# Side-chain replacements in an antibody Fv against a Rhodococcus DNA topoisomerase

The target was DNA topoisomerase (ATP-hydrolyzing) from an unclassified Rhodococcus, possibly just one domain of it.

Target sequence: MSESMTGHGERLRVLRALQLCLDNTVEVMSVVAQSTDDDSAVAALKVRFGFDDLQARAVLAMQIRRFSATENAQLKREIAELEAALK

Starting Fv, numbered sequentially along each chain: VH: EVQLLESGGGVVQPGGSLRLSCAASGFTFWLSAMNWVRQAPGRGLEWVSAIYFVGILTYYADSVKGRFTISRDNSKNTLYLQMNSLRAEDTAVYYCAKGISFGGGYGSSGYSPYWGQGTLVTVSS VL: DIVMTQSPLSLPVTPGEPASISCRSSQSLLYSNGKNYLDWYLQKPGQSPQLLIYLASNRASGVPDRFSGSGSGTDFTLKISRVEAEDVGVYYCMQYYDDPYTFGQGTRLEIK

The two are predicted to dock like this:
């Protein structure tokens, strides 16, 4: 991937991390619930899921309401649209 | 129906601060790219800042870095721009826009970015 | 920053005749996937900008087929096959290949 398109790739990587979070709801919540603060939660998410710092912080910032089936479907659609624009 | 309504513009002295808001409805806000774009009187368009998704990803034009802060409240479907250390060259109509940076909109047939009506910021002594 | 240069800056047109607007970028907007990250916008008098063309050549939803975009790399063209009174306004090209996104200076289309 060209460095000239770095911003677009970064946004796609973040969306994919949010999708992985929605697809692994119980595991993500367990990791966060066992952490003592935001920094330790970020670190645990990075280790458990292979996220970079930006991805882990984005997952931690997600509202519980985004886990609904409707929101999950909308996220899948957004990822598909971005992939098509970059494919 | 997509709606974007900017507010918070006004007259401020150089060095002052102002906070713009943009109320959004009619689309999945938390998954959208939200942008501020400005247009100085009689001049062209200038992209100012963008914020993505849950609000961690933010980007700024060099002309405003360190002075402006973009943020969003996804529970209120509201976009913000905090403008500090304002200068005369910041005088412009500020537009709130969705989806400017990527293809395809939330329409039935493809890409469809949407821009609000704009709010005027005047920086003068 | 990628500099976007439009030509002409002012374009008086007789209704019913074609119009053509050029946009040149200081570096290629063509990515390895074969796509050009260049959009065209129209700002009608007193209105906010609206998208006409995305990825250099695709018409946005609801845009009449008299509008077309072409070009690749550094040279892009917006054409209007038959100008109508409602087409009056300022046309901008915008690149979103790299941050910061940048616009051309604008082309003012007006009826003469």
């Amino acid at each position: 991937m060209s460095e000239s398109m770095t911003g677009h790739g970064e946004r796609l990587r973040v969306l994919r991390a949010l999708q992985l979070c929605l697809d692994n709801t119980v595991e993500v919540m367990s990791v966060v619930a066992q952490s003592t603060d935001d920094d330790s939660a970020v670190a645990a998410l990075k280790v458990r899921f292979g996220f970079d710092d930006l991805q882990a912080r984005a997952v931690l910032a997600m509202q519980i309401r985004r886990f609904s089936a409707t929101e999950n479907a909308q996220l899948k659609r957004e990822i598909a649209e971005l992939e098509a624009a970059l494919k | 129906e997509v709606q974007l309504l900017e507010s918070g513009g006004g007259v401020v002295q150089p060095g002052g601060s102002l906070r713009l808001s943009c109320a959004a409805s009619g689309f999945t806000f938390w998954l959208s790219a939200m942008n501020w774009v400005r247009q100085a009187p009689g001049r062209g368009l200038e992209w100012v800042s963008a914020i993505y998704f849950v609000g961690i990803l933010t980007y700024y034009a060099d002309s405003v870095k360190g002075r402006f802060t973009i943020s969003r409240d996804n529970s209120k479907n509201t976009l913000y721009l905090q403008m500090n250390s304002l200068r005369a060259e910041d005088t412009a109509v500020y537009y709130c826009a969705k989806g400017i940076s990527f293809g395809g909109g939330y329409g039935s047939s493809g890409y469809s970015p949407y821009w609000g009506q704009g709010t005027l910021v005047t920086v003068s002594s | 920053d990628i500099v976007m240069t439009q030509s002409p800056l002012s374009l008086p047109v007789t209704p019913g005749e074609p119009a053509s607007i050029s946009c040149r970028s200081s570096q290629s907007l063509l990515y390895s996937n074969g796509k050009n990250y260049l959009d065209w916008y129209l700002q009608k008098p007193g209105q906010s900008p609206q998208l006409l063309i995305y990825l250099a050549s695709n018409r946005a939803s609801g845009v009449p087929d008299r509008f077309s975009g072409s070009g690749s790399g550094t040279d892009f063209t917006l054409k209007i096959s038959r100008v109508e009174a409602e087409d009056v306004g300022v046309y901008y090209c915008m690149q979103y290949y790299d941050d910061p996104y940048t616009f051309g200076q604008g082309t003012r289309l007006e009826i003469k």

All the structures and binding effects described here were computed, and none was measured.

## The heavy-chain loops and light-chain CDR-L3

Step 1 made the heavy-chain replacements A33G in CDR-H1 and S112L in CDR-H3. Neither original residue had a steady contact with the target. The pair underperformed the starting design in silico and was dropped. The new residues made no steady contact either, while light-chain Asn33 and Lys35 each lost a hydrogen bond to the target backbone. Any effect was probably indirect, perhaps through loop shape.

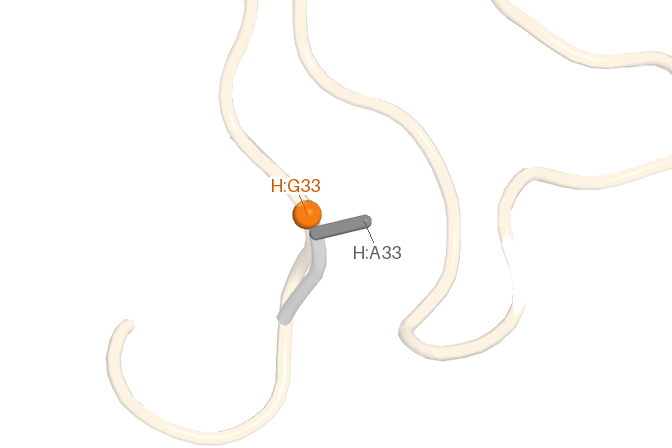
Heavy-chain A33G, with no target residue near enough to draw; close-ups show old side chains in gray, new ones in orange and target residues in blue. Here and below, any dashes link polar atoms that lie close in one sampled model; some don't hold up in repeat predictions, and the text doesn't count them.

Step 2 combined heavy-chain G105L in CDR-H3 with light-chain Y97D in CDR-L3. The glycine had no consistent partner, while the tyrosine lay against target Ser4 and Met5. The variant was predicted to be severely damaging and was discarded. It could not be placed reliably on the target, so its contacts were unknown. A charge beside a methionine could be costly, as could a stiffer CDR-H3.

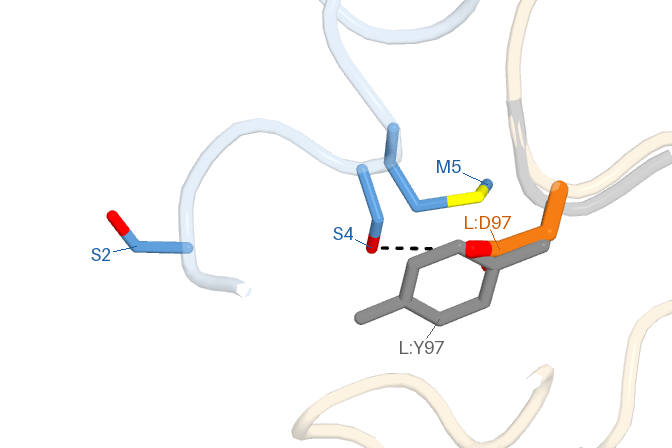
Light-chain Y97D beside target Ser2, Ser4 and Met5.

Step 3 paired heavy-chain I56M in CDR-H2 with light-chain Y101S in CDR-L3. The isoleucine had touched target Arg57 and Ala61, and the tyrosine had hydrogen-bonded to target Arg11. By the model, this design was far less likely to bind, so the starting design stayed. No dependable pose emerged. Trading a branched side chain for a flexible one and removing a ring may have loosened two patches at once.

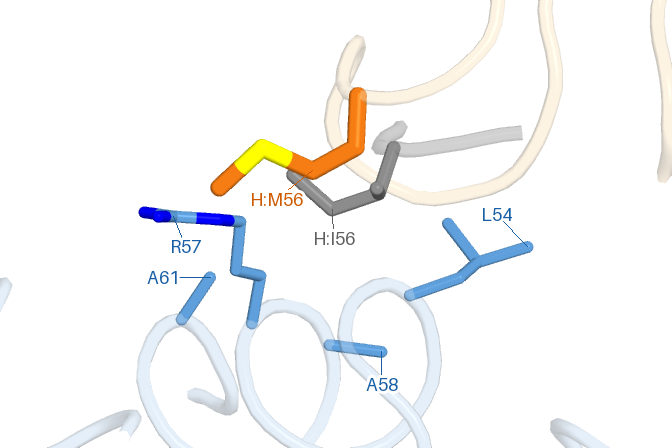
Heavy-chain I56M near target Leu54, Arg57, Ala58 and Ala61.

Step 4 introduced heavy-chain T28N in CDR-H1 and light-chain Y97L. The threonine had both touched and hydrogen-bonded to target Gln74, while the tyrosine covered target Ser4 and Met5. The pair was predicted to destabilize the complex greatly and was rejected. Asparagine kept the bond but lost the packing, and leucine kept both neighbors. Heavy-chain Ile56 and Leu57 each lost a nonpolar contact, suggesting a poorer fit beyond the replaced sites.

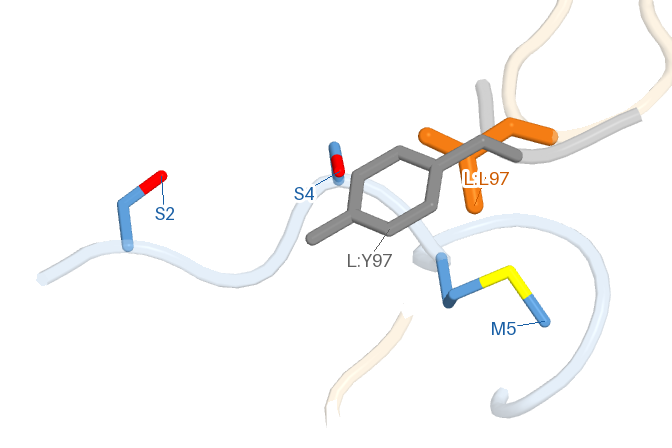
Light-chain Y97L beside target Ser2, Ser4 and Met5.

## CDR-L1 and the two ends of the target chain

Step 5 made light-chain Y37W in CDR-L1 and light-chain Y101F. Tyr37 had touched target Met5 and hydrogen-bonded to the backbone of target Ala85, while Tyr101 bonded to target Arg11. The pair was predicted to stabilize the complex and became the best design so far.

Both hydrogen bonds disappeared. However, the tryptophan reached target Met5, His8, Ala85 and Leu86, and light-chain Tyr31 also gained contact with that leucine. The phenylalanine only grazed target His8 and Arg11. The broader indole ring probably helped by bridging the target's two ends, although neither replacement was tested alone.

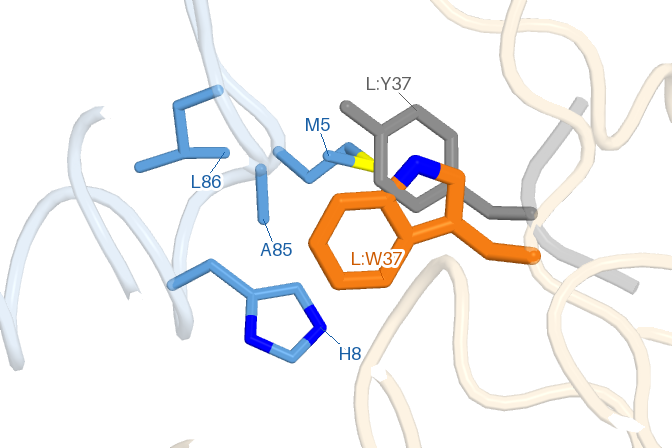
Light-chain Y37W among target Met5, His8, Ala85 and Leu86.

Step 6 added heavy-chain S109L in CDR-H3 and light-chain Y31L in CDR-L1 to that design. The serine had brushed target Gln74, and the tyrosine had rested on target Met5 and Leu86. These replacements were predicted to be harmful and were not kept. Light-chain Leu31 held only target Leu86, while heavy-chain Leu109 skimmed target Glu78 and Glu81. Lost methionine coverage and a hydrophobic group beside two acids were both plausible costs.

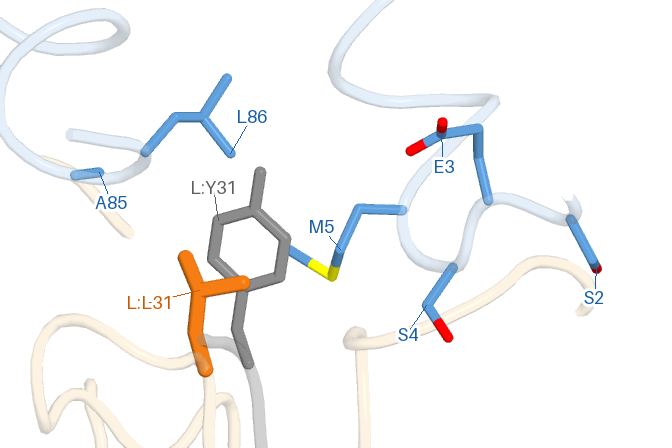
Light-chain Y31L with target residues including Glu3, Met5 and Leu86.

## The loops along the target helices

Step 7 shortened two heavy-chain side chains, with L57A in CDR-H2 and F102A in CDR-H3. The leucine had nestled among target Glu10, Arg11, Val14 and Leu54, whereas the phenylalanine scarcely reached target Leu82 and Ala85. The variant underperformed badly in silico and was dropped.

Heavy-chain Ala102 gained contacts with target Glu78 and Glu81, but heavy-chain Ala57 kept only a faint touch on target Leu54. Nearby, heavy-chain Tyr59 lost its hold on target Glu10 and Arg11. Emptying the leucine's site seemed the likelier cause.

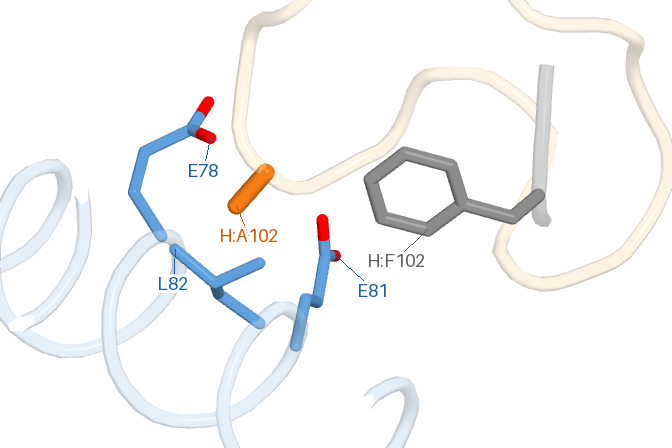
Heavy-chain F102A near target Glu78, Glu81 and Leu82, with the old binder overlaid on the new pose.

Step 8 combined heavy-chain F102G with the light-chain reversion W37Y. The phenylalanine had only marginal contacts, while the tryptophan spanned target Met5, His8, Ala85 and Leu86. The combination was predicted to be very harmful and was discarded. Tyrosine reached only target Met5 and His8, and glycine held nothing steadily. This fitted a bridging role for tryptophan, though a more flexible CDR-H3 may also have contributed.

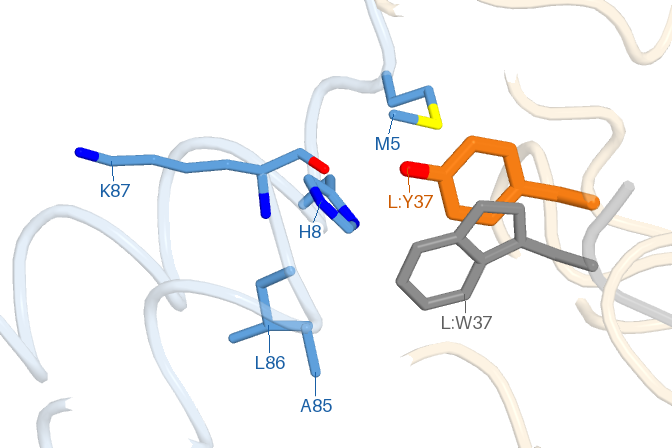
Light-chain W37Y among target Met5, His8, Ala85, Leu86 and Lys87.

Step 9 made heavy-chain W30Y in CDR-H1 and heavy-chain G105D. The tryptophan had lain against target Met62, Arg66 and Glu71, hydrogen-bonding to the last, while the glycine grazed target Glu78 and Glu81. The prediction was a strongly destabilized complex, and neither replacement was kept. Tyrosine retained only target Arg66, and aspartate sat at the edge of target Glu81. Loss of the indole's contacts, repulsion between acids, or both could explain this.

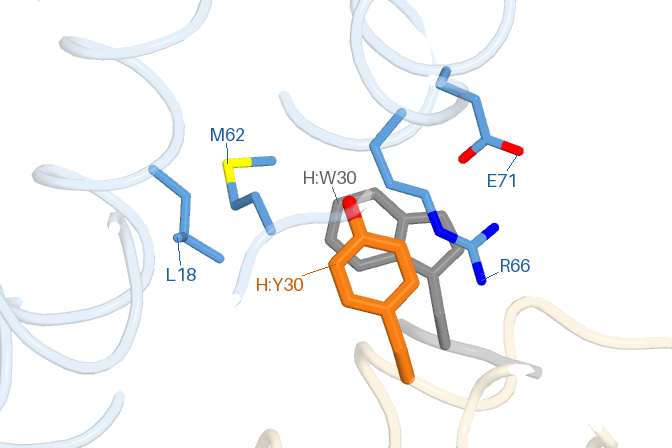
Heavy-chain W30Y near target Leu18, Met62, Arg66 and Glu71.

## Around target Arg11 and the C-terminal helix

Step 10 paired light-chain N33V in CDR-L1 with the light-chain reversion F101Y. The asparagine had hydrogen-bonded to the target backbone at Ala85 and Lys87, and the phenylalanine had brushed target His8 and Arg11. By the model, the variant was less likely to bind, and it was set aside. Tyrosine regained its bond to target Arg11, but valine, lacking a polar side chain, merely leaned on target Lys87. The restored bond apparently did not repay the two lost.

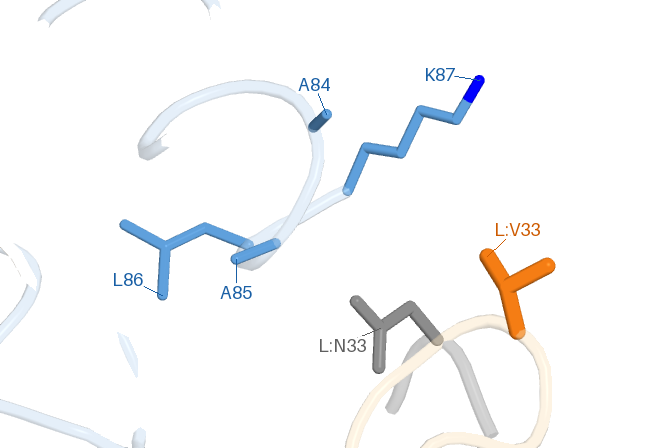
Light-chain N33V beside target Ala84, Ala85, Leu86 and Lys87.

Step 11 brought heavy-chain Y52L in CDR-H2 together with light-chain Y31W. The first tyrosine had packed against and hydrogen-bonded to target Arg11, and the second had touched target Met5 and Leu86. The pair was predicted to be highly damaging and was rejected. Leucine still touched the arginine without bonding, and tryptophan kept only the methionine. Heavy-chain Leu57 also lost target Arg11 and Val14, so the disturbance may have spread across that patch.

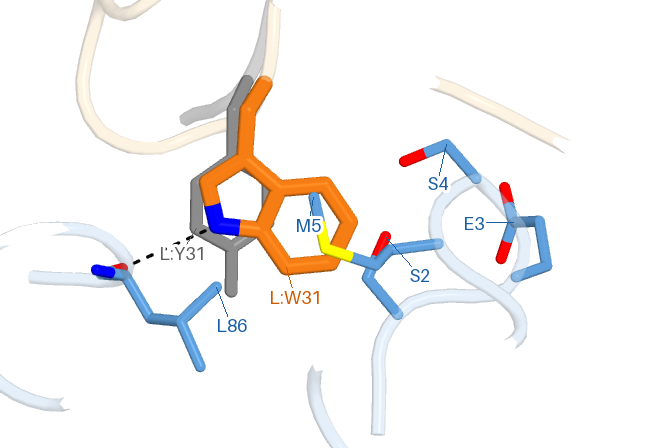
Light-chain Y31W with target residues including Ser4, Met5 and Leu86.

Step 12 tried heavy-chain G103N in CDR-H3 and light-chain Y96F in CDR-L3. The glycine had just reached target Glu81, and the tyrosine's backbone had hydrogen-bonded to target His8. The replacements were predicted to be tolerated, with no clear gain, so the step 5 design remained the best design so far. Asparagine made only glancing contacts with target Arg11, Leu15, Glu78 and Leu82. Phenylalanine preserved the backbone bond, which needed no hydroxyl.

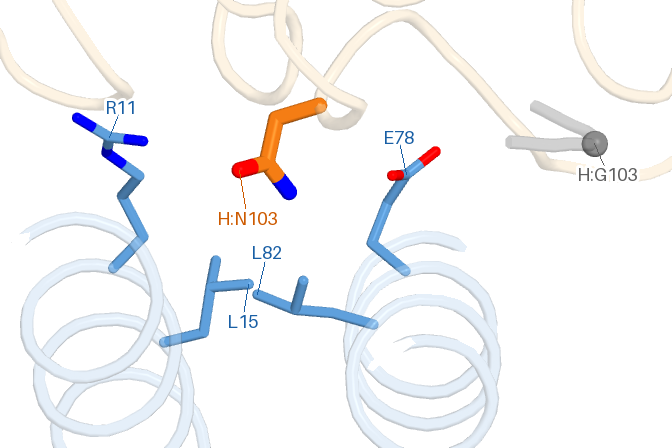
Heavy-chain G103N near target Arg11, Leu15, Glu78 and Leu82, with the old binder overlaid on the new pose.

Step 13 made heavy-chain W30I and G103R. The tryptophan had engaged target Met62, Arg66 and Glu71, while the glycine lay at the fringe of target Glu81. This design underperformed by a wide margin in silico and was dropped. Its pose was too uncertain for contacts to be read. Isoleucine could supply neither the indole's flat surface nor its hydrogen bond, and arginine may have crowded CDR-H3.

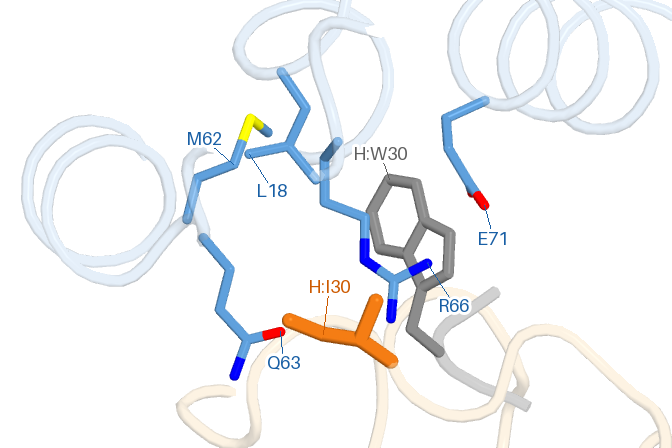
Heavy-chain W30I near target Leu18, Met62, Gln63, Arg66 and Glu71.

Step 14 combined heavy-chain G107N in CDR-H3 with light-chain K35V in CDR-L1. The glycine had skimmed target Glu78, while the lysine touched target Ala85 and hydrogen-bonded to the backbone of target Ala84. The pair was predicted to destabilize the complex and was not kept. Valine had no lasting contact, and asparagine only brushed target Glu81. Lysine probably suited this site because the end of a helix exposes carbonyl oxygens to a positive donor.

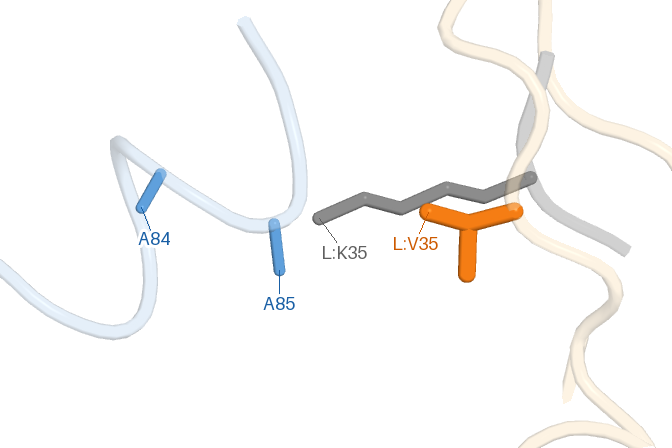
Light-chain K35V beside target Ala84 and Ala85.

## The CDR-H2 patch

Step 15 made heavy-chain F53Y in CDR-H2 and heavy-chain F102A. Phe53 had rested on target Arg11 and Leu15, while Phe102 grazed target Leu82 and Ala85. The pair was predicted to be advantageous, and both replacements joined the best design so far.

Tyrosine kept the same partners, and alanine had no steady ones. Elsewhere, heavy-chain Ile56 gained target Ala58, and light-chain Asp98 formed hydrogen bonds to target Ser4 and the Met5 backbone. The local contacts did not explain the gain, though the Fv may have settled differently. Since F102A also appeared in step 7, this result pointed further toward L57A as the problem there.

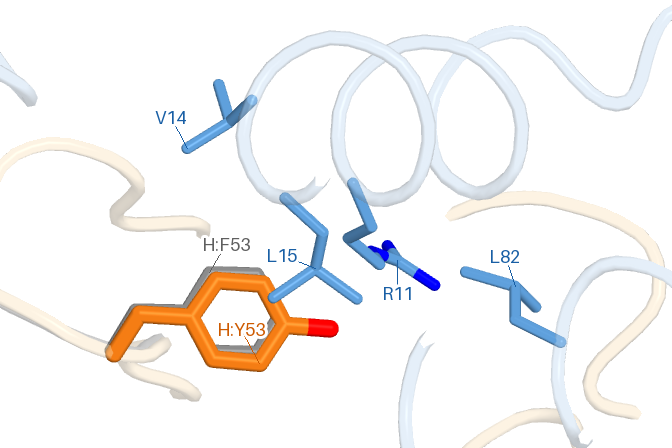
Heavy-chain F53Y near target Arg11, Val14, Leu15 and Leu82.

Step 16 introduced heavy-chain L31M in CDR-H1 and heavy-chain I56P. The leucine had contacted target Gln74, Leu75 and Glu78, and the isoleucine target Arg57, Ala58 and Ala61. The model found this variant much less likely to bind, and it was discarded. Methionine lost target Glu78, while proline exchanged target Ala61 for Leu54. Proline may have strained the loop, but its effect could not be separated from methionine's.

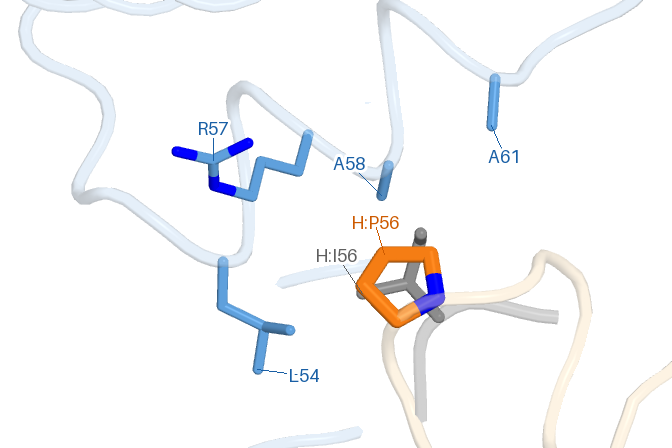
Heavy-chain I56P near target Leu54, Arg57, Ala58 and Ala61.

## The whole interface

The best design overall came from step 15 and carried heavy-chain F53Y and F102A with light-chain Y37W and Y101F. It far outperformed the starting design in silico, and its interface was predicted with confidence.

Its sequence: VH: EVQLLESGGGVVQPGGSLRLSCAASGFTFWLSAMNWVRQAPGRGLEWVSAIYYVGILTYYADSVKGRFTISRDNSKNTLYLQMNSLRAEDTAVYYCAKGISAGGGYGSSGYSPYWGQGTLVTVSS VL: DIVMTQSPLSLPVTPGEPASISCRSSQSLLYSNGKNWLDWYLQKPGQSPQLLIYLASNRASGVPDRFSGSGSGTDFTLKISRVEAEDVGVYYCMQYYDDPFTFGQGTRLEIK

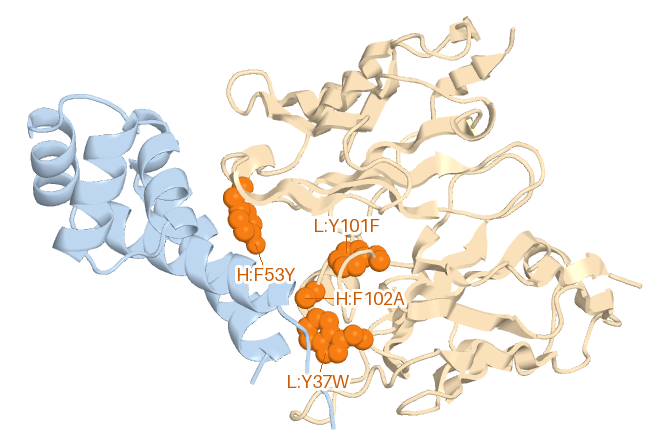
The final complex, with the target pale blue, the binder pale orange and the replaced side chains as orange spheres.

On the heavy chain, the predictions favored Trp30 against target Met62, Arg66 and Glu71, with aliphatic Leu31, Ile56 and Leu57 along the helices. They also favored heavy-chain Tyr52, Tyr53 and Tyr59 around target Arg11, where rings offered packing and hydroxyls could form hydrogen bonds. Alanine sufficed at heavy-chain position 102.

On the light chain, they favored aromatic Tyr31, Trp37 and Tyr97 around target Met5, with the first two also reaching the target's C-terminal end. The backbone there was best served by the light-chain donors Asn33 and Lys35, while phenylalanine sufficed at light-chain position 101.

The predictions argued against shrinking well-packed side chains, replacing those donors with valine, putting proline at heavy-chain position 56, and placing acids near target Met5 or Glu81. No variant that enlarged a CDR-H3 glycine or serine brought a predicted gain. Because every step changed two residues, each single-position preference remains an inference.